# Fitting a nanobody to a DUF4174 domain

How does a binder grip a surface where charged, polar and oily side chains lie side by side? Covering the oily ones is favorable, but burying a charge without a partner is costly. This site on a DUF4174 domain-containing protein from Cyanobacteriota poses that problem to a nanobody.

Target: MGMQSGTETKSSFHLDNYQWHYRALLIFSPTEQDSDFQEQIMLLRREQGGLQERELKLVYLFQDGESHADQTAISEPIAEQIRMQFAVEPDEFAVILVGKDGTQKHRYAKPISARELFGAVDAMAMRQYEMQHKR

Starting nanobody: QVQLQESGGGLVQAGGSLRLSCAASGTIGSNYLMGWYRQAPGKEREFVAAINYNGRADYADSVKGRFTISRDNAKNTVYLQMNSLKPEDTAVYYCAVWRVYSLPDNEADYWGQGTQVTVSS

Here is the predicted structure of the unmutated complex.
């Protein structure tokens, strides 16, 4: 559980701020140079429209490297807290899809395609409600 | 500051082949993609191909199966082998470098000056 409210949060990342606003794809990797990480990014690199449509934020979590989301740095203590929260080992590559309710929906041990990712998101009850009521 | 130098452009008959090269003046790290965009007269610049440090490639649908991108990390050089060229491939081809985790593909960190490819029918 991350720390929130009442704490000075200027330039601080906190995953709980996504709850009820965004879905998150947590991409855990030992380093930026990891081959699975490189493949995962390649699979998603031209999918900005699909990610935006689904309000899906990418969160990069490195054991050794600069963790971040969008342009906001994630401090090493916070990245470690998130890694422990989702039970990801230091040398593990993992991709975890978190719903708007803040809960883990899927966990992947290998890179996933945009098609697979969007299919998983589109199958969620809240996503199906959004698609029915969006004009 | 990295400078990119393209070469290998020219005039070729439809059905022919060309090989483009792009050499970087400095080291391109493993967290960068190298690739190619093209711009035909009166059109917006469009993505052609990209390749990561590990040799994984991505292609625009219009060139898939005809073009092959490759990368020599020791020489900081990317290549584009263009086969079965069509008149609609005529454009200025630009070498580009950008970070692997950047989702907006339109904003490369570095651009080359471009090399003209003209495919006659």
């Amino acid at each position: 559980m991350g720390m929130q409210s009442g704490t000075e949060t200027k330039s601080s990342f906190h995953l709980d701020n996504y709850q009820w606003h965004y879905r998150a794809l947590l991409i855990f990797s030992p380093t930026e140079q990891d081959s699975d990480f490189q493949e995962q990014i390649m699979l998603l690199r031209r999918e900005q429209g699909g990610l935006q449509e689904r309000e899906l934020k990418l969160v990069y979590l490195f054991q050794d490297g600069e963790s971040h989301a969008d342009q906001t740095a994630i401090s090493e203590p916070i990245a470690e807290q998130i890694r422990m929260q989702f039970a990801v080992e230091p040398d593990e590559f993992a991709v975890i899809l978190v719903g708007k309710d803040g809960t883990q929906k899927h966990r992947y041990a290998k890179p996933i395609s945009a098609r697979e990712l969007f299919g998983a998101v589109d199958a969620m009850a809240m996503r199906q409600y959004e698609m029915q009521h969006k004009r | 500051q990295v400078q990119l130098q393209e070469s290998g452009g020219g005039l070729v008959q439809a059905g022919g082949s060309l090989r483009l090269s792009c050499a970087a003046s400095g080291t391109i790290g493993s967290n960068y993609l190298m690739g190619w965009y093209r711009q035909a007269p009166g059109k917006e610049r469009e993505f052609v191909a990209a390749i990561n440090y590990n040799g994984r490639a991505d292609y625009a649908d219009s060139v898939k199966g005809r073009f092959t991108i490759s990368r020599d990390n020791a020489k900081n050089t990317v290549y584009l082998q263009m086969n079965s060229l069509k008149p609609e491939d005529t454009a200025v081809y630009y070498c580009a470098v950008w970070r692997v985790y950047s989702l907006p593909d339109n904003e490369a960190d570095y651009w080359g000056q471009g090399t003209q490819v003209t495919v006659s029918s």

All structures and outcomes here come from computation rather than experiment. Each trial modifies the incumbent, the best design so far. Numbering is sequential along each chain, and CDR1 to CDR3 are the nanobody's binding loops.

## Trial 1: Arginine in place of Asn52

With arginine at this CDR2 position, does the nanobody bind better or worse than the incumbent?

Result: Worse; predicted binding drops. Asn52 only grazes target Gln38, Glu39 and Met42, and the variant cannot be placed reliably. Arginine may be too long for the space.

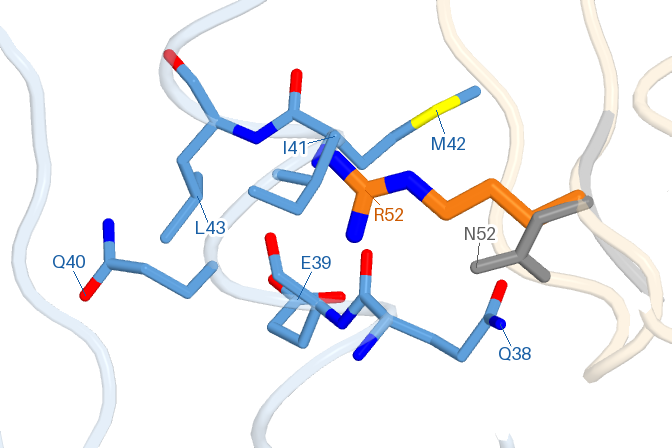
Arginine (orange) in place of Asn52 (gray), overlaid on the earlier pose near target Gln38, Glu39 and Met42 (blue). Only one of the repeated predictions is pictured each time, with dashes for its possible hydrogen bonds; a bond that most other predictions lack is treated as absent in the text.

## Trial 2: Arginine in place of Asn54

How does arginine further along CDR2 change binding?

Result: It boosts predicted binding and is kept. Asn54 skims target Gln33, Ser35 and Gln38, whereas the longer arginine rests against Ser35. Part of the gain may lie in CDR3, where Arg99 gains a salt bridge to target Glu32 and Val100 meets target Gln38.

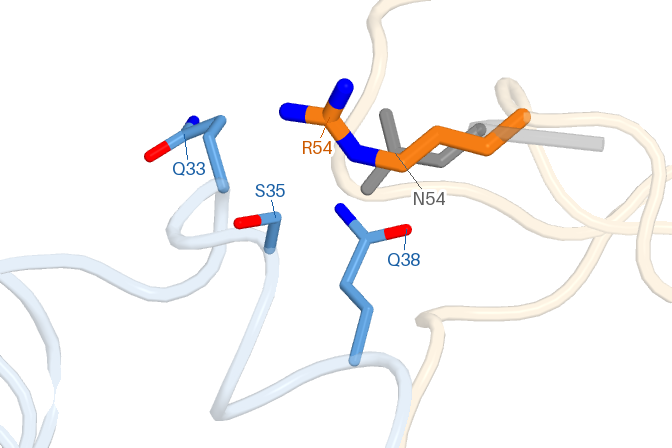
Arginine in place of Asn54, near target Gln33, Ser35 and Gln38.

## Trial 3: Threonine in place of Val100

Can this CDR3 variant out-bind the incumbent?

Result: No, it is predicted to fall far short. Val100 lies against target Gln38; with threonine, no dependable pose emerges. The two have similar shapes, so trading a methyl for a water-seeking hydroxyl is the likely cost.

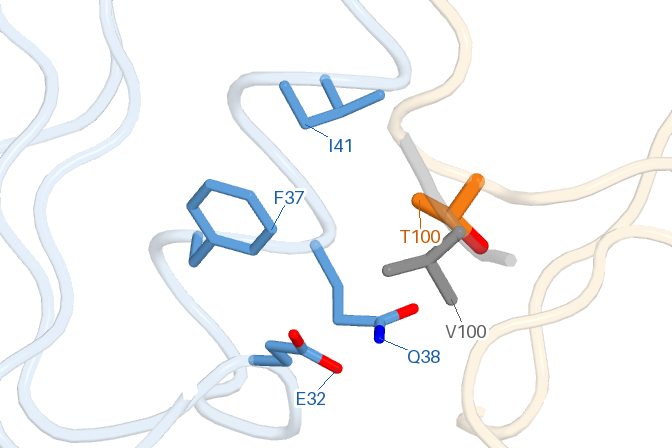
Threonine in place of Val100, near target Glu32, Phe37, Gln38 and Ile41.

## Trial 4: Leucine in place of Arg56, serine in place of Pro104

Does binding survive these substitutions intact?

Result: Yes, and it is predicted to improve, so both stay. In CDR2, leucine keeps arginine's packing against target Glu39 but loses the salt bridge and a contact with target Met42. In CDR3, proline's contact with target Arg45 gives way to serine's faint one with target Gln48. Other contacts rearrange too, and neither substitution can be credited alone.

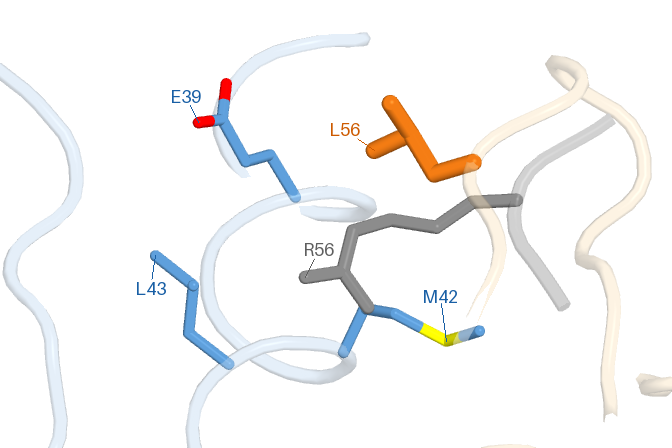
Leucine in place of Arg56, near target Glu39, Met42 and Leu43.

## Trial 5: Isoleucine in place of Tyr101

Is binding better or worse with isoleucine at this CDR3 position?

Result: Better; modelled binding improves, making this the incumbent. Isoleucine still touches target Phe37 and Tyr60, leaves target His68, and packs against target Glu32 where tyrosine hydrogen-bonded. Binder Tyr37 gains a hydrogen bond to target Arg45, so the smaller side chain may let the nanobody settle differently.

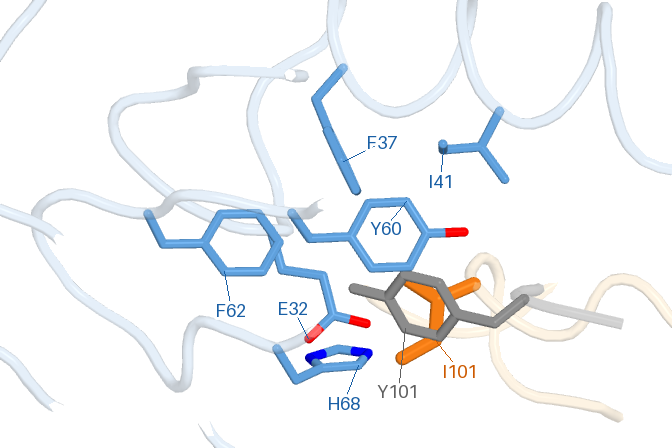
Isoleucine in place of Tyr101, near target Glu32, Phe37, Tyr60 and His68.

## Trial 6: Histidine in place of Ser102

What does this CDR3 substitution do to binding?

Result: It leaves predicted binding about as is, and serine stays. A backbone hydrogen bond to target Arg45 fades to a glancing contact, suggesting that this bond is dispensable.

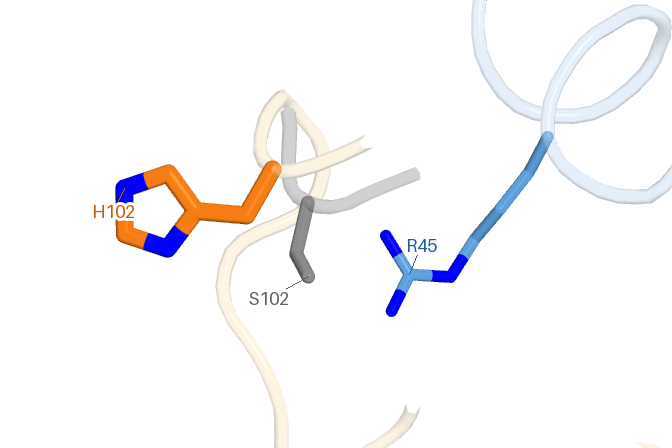
Histidine in place of Ser102, near target Arg45.

## Trial 7: Valine in place of Leu33, histidine in place of Ser102

Can this pair out-bind the incumbent?

Result: No, computed binding falls far short. In CDR1, the shorter valine loses leucine's contact with target Met42, while His102 again grazes target Arg45. Binder Tyr53 also lets go of target Gln33 and Gln38. Since histidine alone is neutral, valine seems responsible, at least in this combination.

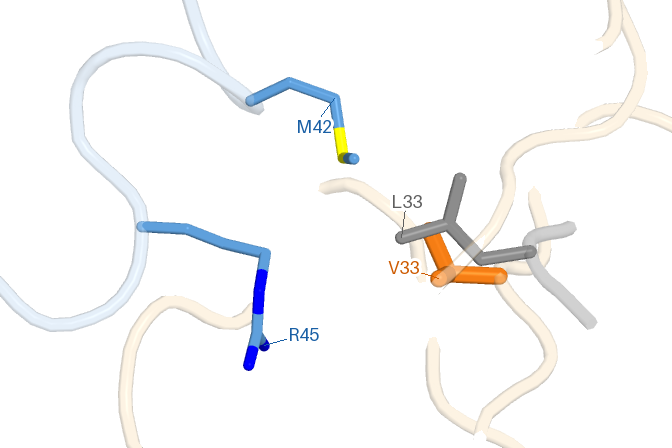
Valine in place of Leu33, near target Met42 and Arg45.

## Trial 8: Lysine in place of Leu33, proline in place of Arg54

Does binding withstand these substitutions?

Result: No, it weakens sharply in the prediction, with no credible pose. The original residues lean on target Met42 and Ser35, respectively. Lysine may put a charge against oily methionine, or proline may distort CDR2.

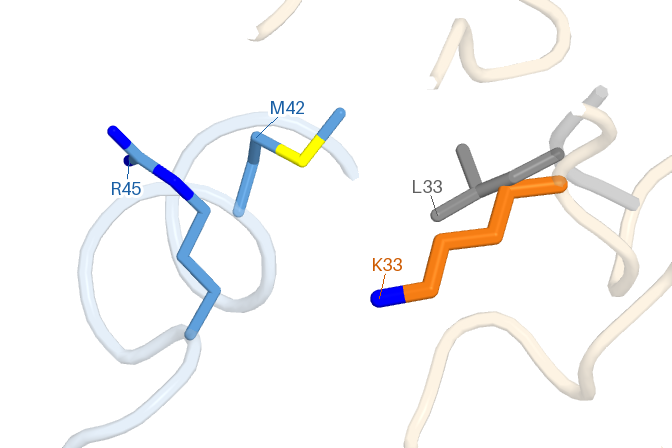
Lysine in place of Leu33, near target Met42 and Arg45.

## Trial 9: Threonine in place of Asn52

If you ordered this variant, should you expect better or worse binding?

Result: Worse; expected binding drops. Threonine still meets target Met42 but loses the hydrogen bond that Asn52 now makes to target Gln38. Neighboring binder Tyr53 loses contacts too, perhaps because the branched side chain nudges CDR2.

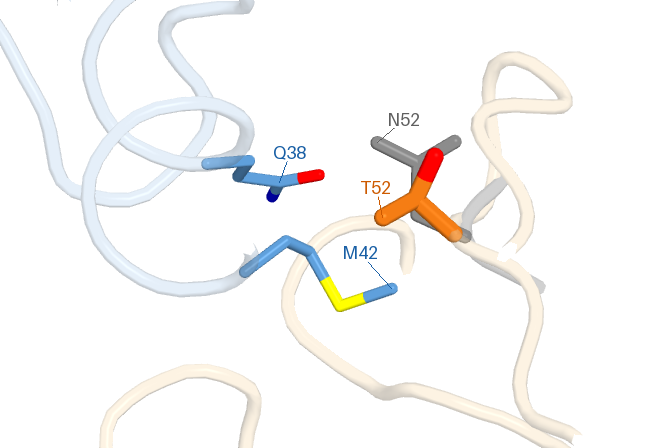
Threonine in place of Asn52, near target Gln38 and Met42.

## Trial 10: Tyrosine in place of Asn31, prolines in place of Ala57 and Tyr59

How do these CDR1 and CDR2 substitutions change binding?

Result: They severely erode predicted binding, and the pose becomes uncertain. In the incumbent, Asn31 touches target Glu32, Ala57 brushes target Met42, and the Tyr59 backbone hydrogen-bonds to target Arg46. Prolines could disrupt that backbone, though the bulky new tyrosine may share the blame.

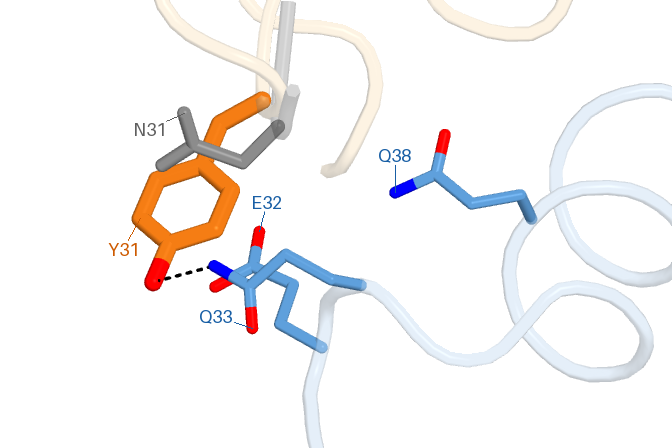
Tyrosine in place of Asn31, near target Glu32, Gln33 and Gln38.

## Trial 11: Aspartate in place of Ser30, valine in place of Arg99, leucine in place of Ile101

Can this CDR1 and CDR3 variant out-bind the incumbent?

Result: No, modelled binding falls far short, and the pose shifts. Binder position 30 loses its backbone hydrogen bond to target Gln38, and valine cannot replace the salt bridge to target Glu32. Binder residue 101 moves from target Glu32, Phe37 and Tyr60 to Gln38, Ile41 and Met42. Any of the substitutions could drive the shift.

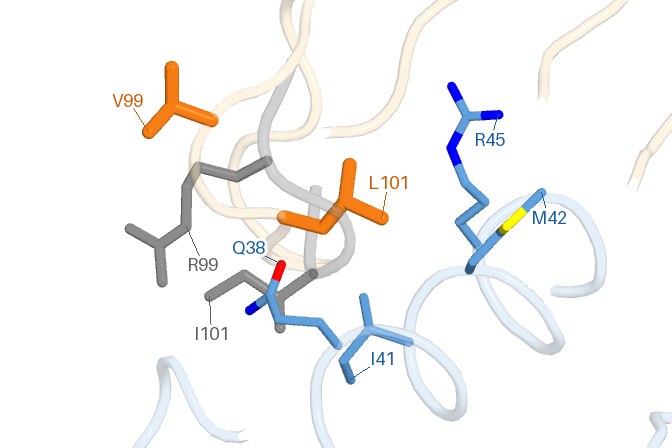
Leucine in place of Ile101 and valine in place of Arg99, with the old binder overlaid on the new pose near target Gln38, Ile41 and Met42.

## Trial 12: Glutamine in place of Leu56, histidine in place of Val100

Does binding survive this pair intact?

Result: No, predicted binding weakens greatly, with no trustworthy pose. Leu56 now covers target Glu39 and Met42, and Val100 abuts target Gln38. Both replacements are more polar, which may suit these contacts poorly.

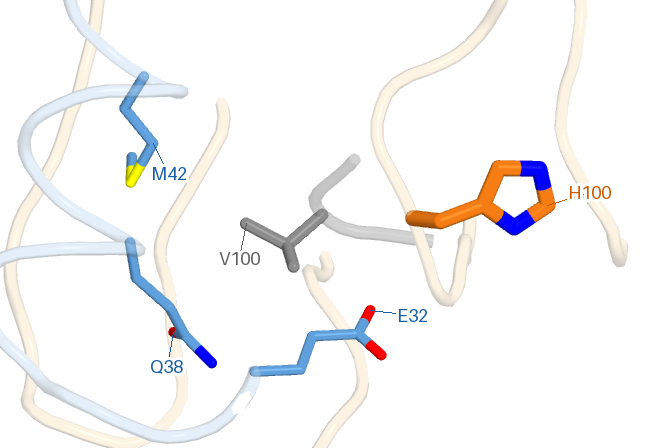
Histidine in place of Val100, overlaid on the earlier pose near target Glu32, Gln38 and Met42.

## Trial 13: Valine in place of Leu33, histidine in place of Arg54, isoleucine in place of Ala108

Is binding better or worse with a substitution in each loop?

Result: Better; computed binding improves, and all three carry forward. His54 keeps the contact with target Ser35 and adds a hydrogen bond to the target's Gln33 backbone. Val33 again loses target Met42, and Ile108 just reaches target Arg45, where alanine had no lasting contact.

Binder Asn52 and Tyr53 lose hydrogen bonds, but CDR3 gains: the Ile101 backbone bonds to target Tyr60, Leu103 meets target Leu44, and Asp105 pairs with target Arg45. These gains may offset any cost of valine, though no substitution is isolated.

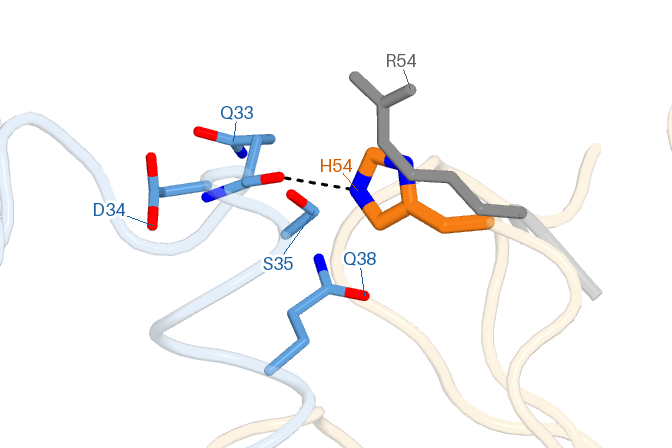
Histidine in place of Arg54, near target Gln33, Asp34 and Ser35.

## Trial 14: Histidine in place of Asn52, lysine in place of Leu56

What does this CDR2 pair do to binding?

Result: It greatly erodes predicted binding. Histidine retains target Met42 and adds a hydrogen bond to the target's Gln38 backbone. Lysine forms a salt bridge with target Glu39 but leaves Met42, and binder Ile101 stops packing against target Tyr60. The lost packing may outweigh the new polar bonds.

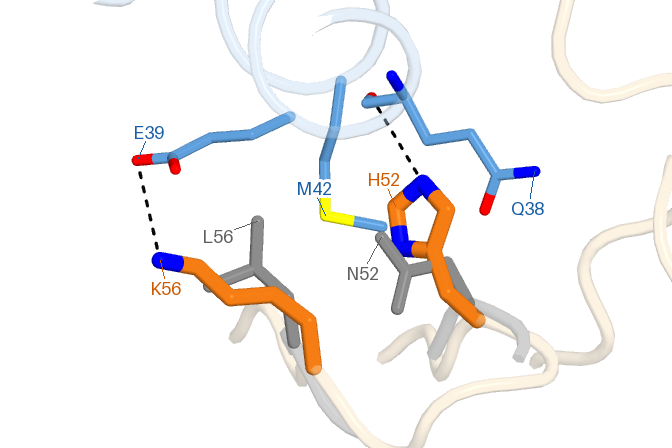
Histidine in place of Asn52 and lysine in place of Leu56, near target Gln38, Glu39 and Met42.

## Trial 15: Tyrosines in place of Ile101 and Ser104

Can this CDR3 variant out-bind the incumbent?

Result: No, the prediction is roughly a tie, so the incumbent stands. Tyr101 reproduces isoleucine's contacts with target Phe37, Tyr60 and His68. Tyr104 trades a backbone hydrogen bond to target Arg45 for packing against target Gln48, and binder Ser102 loses its bond too. Gains and losses may cancel.

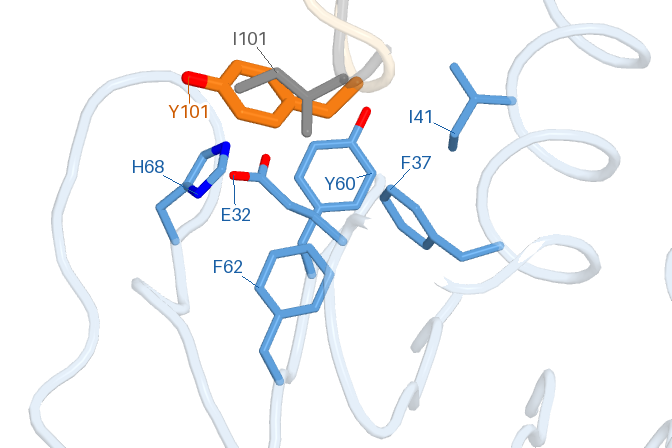
Tyrosine in place of Ile101, near target Phe37, Tyr60 and His68.

## Trial 16: Glutamine in place of Asn52

Does binding survive one extra methylene here?

Result: No, modelled binding weakens sharply. Glutamine keeps target Met42 and adds packing against target Gln38 and a hydrogen bond to its backbone, so the contacts do not explain the loss.

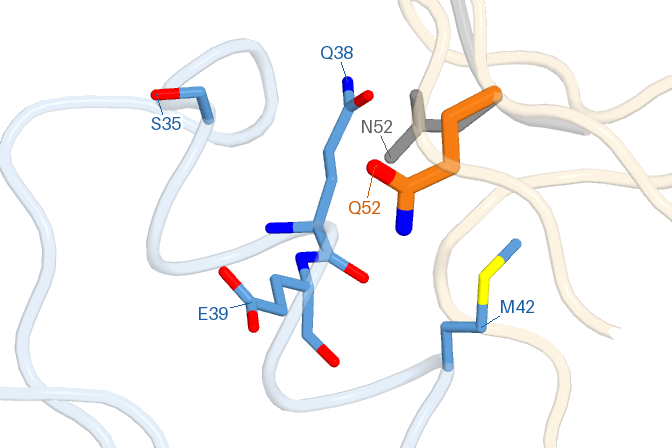
Glutamine in place of Asn52, near target Gln38 and Met42.

## Trial 17: Phenylalanine in place of Asp105, valine in place of Ile108

Would this CDR3 variant grip the target better or worse than the incumbent?

Result: Worse; predicted binding drops. Phenylalanine lies against target Arg45 and Arg46 but forfeits the salt bridge to Arg45, while valine loses isoleucine's slight touch there. The missing charge is a plausible cause, though untested alone.

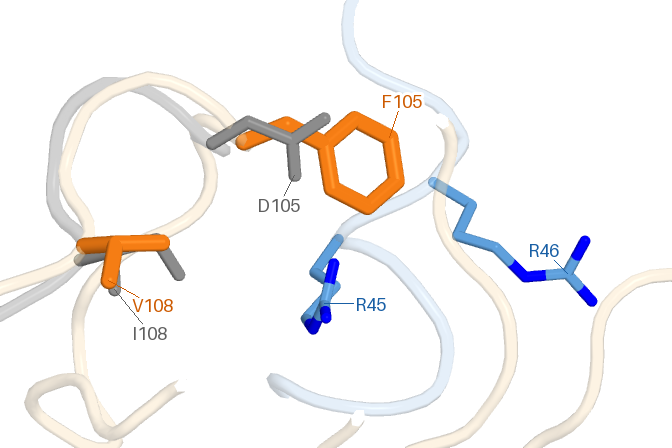
Phenylalanine in place of Asp105 and valine in place of Ile108, near target Arg45 and Arg46.

## Trial 18: Aspartate in place of Ile101

How does a negative charge here change binding?

Result: It leaves expected binding about as is, and isoleucine stays. Aspartate keeps the packing and backbone hydrogen bond with target Tyr60. A new hydrogen bond to target His68 may compensate for lost packing there and on target Phe37.

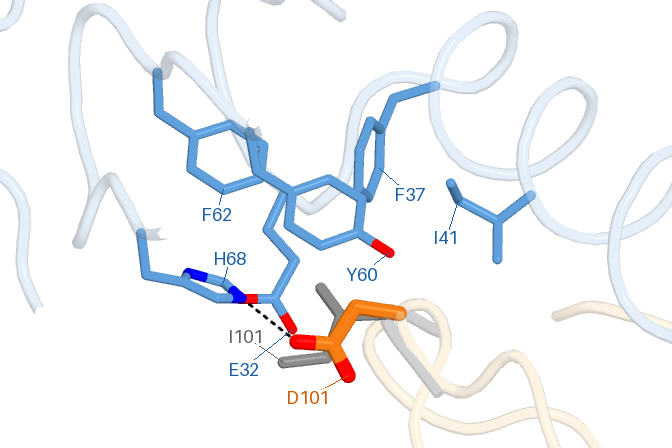
Aspartate in place of Ile101, near target Phe37, Tyr60 and His68.

## What this target wants

The best design comes from trial 13 and carries the substituted residues Val33, His54, Leu56, Ile101, Ser104 and Ile108. It is predicted to bind far better than the start, with a confidently modelled interface.

Final nanobody: QVQLQESGGGLVQAGGSLRLSCAASGTIGSNYVMGWYRQAPGKEREFVAAINYHGLADYADSVKGRFTISRDNAKNTVYLQMNSLKPEDTAVYYCAVWRVISLSDNEIDYWGQGTQVTVSS

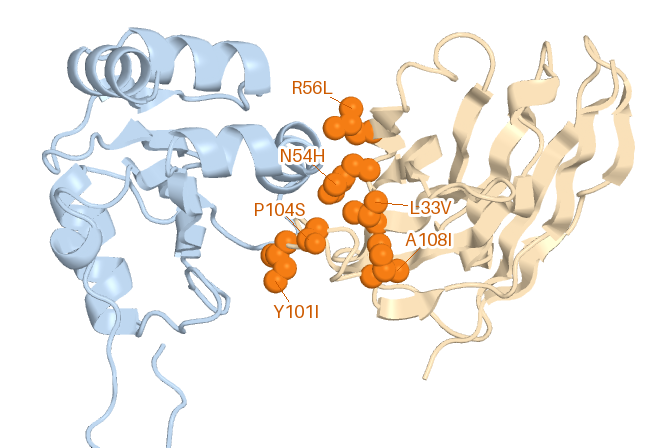
The final complex, with the target pale blue, the binder pale orange and substituted side chains as orange spheres.

The predictions favor complementary charges, with binder Arg99, Asp105 and Asp58 facing target Glu32, Arg45 and Arg46, respectively. They also favor nonpolar packing: valine at binder position 100, Leu56 over target Glu39 and Met42, and Leu103 against target Ile41, Leu44 and Leu58. Of these, binder Asp58 and Leu103 are never varied, so their case rests on contacts alone.

On the binder, position 52 does best as asparagine, and position 54 suits arginine or histidine reaching target Ser35. Position 101 accepts varied chemistry in designs that keep its contact with target Tyr60.

The predictions argue against larger or branched residues at 52 and polar ones at 100. CDR2 prolines also look risky, although they appear only alongside other substitutions. An added hydrogen bond or salt bridge does not by itself ensure stronger predicted binding.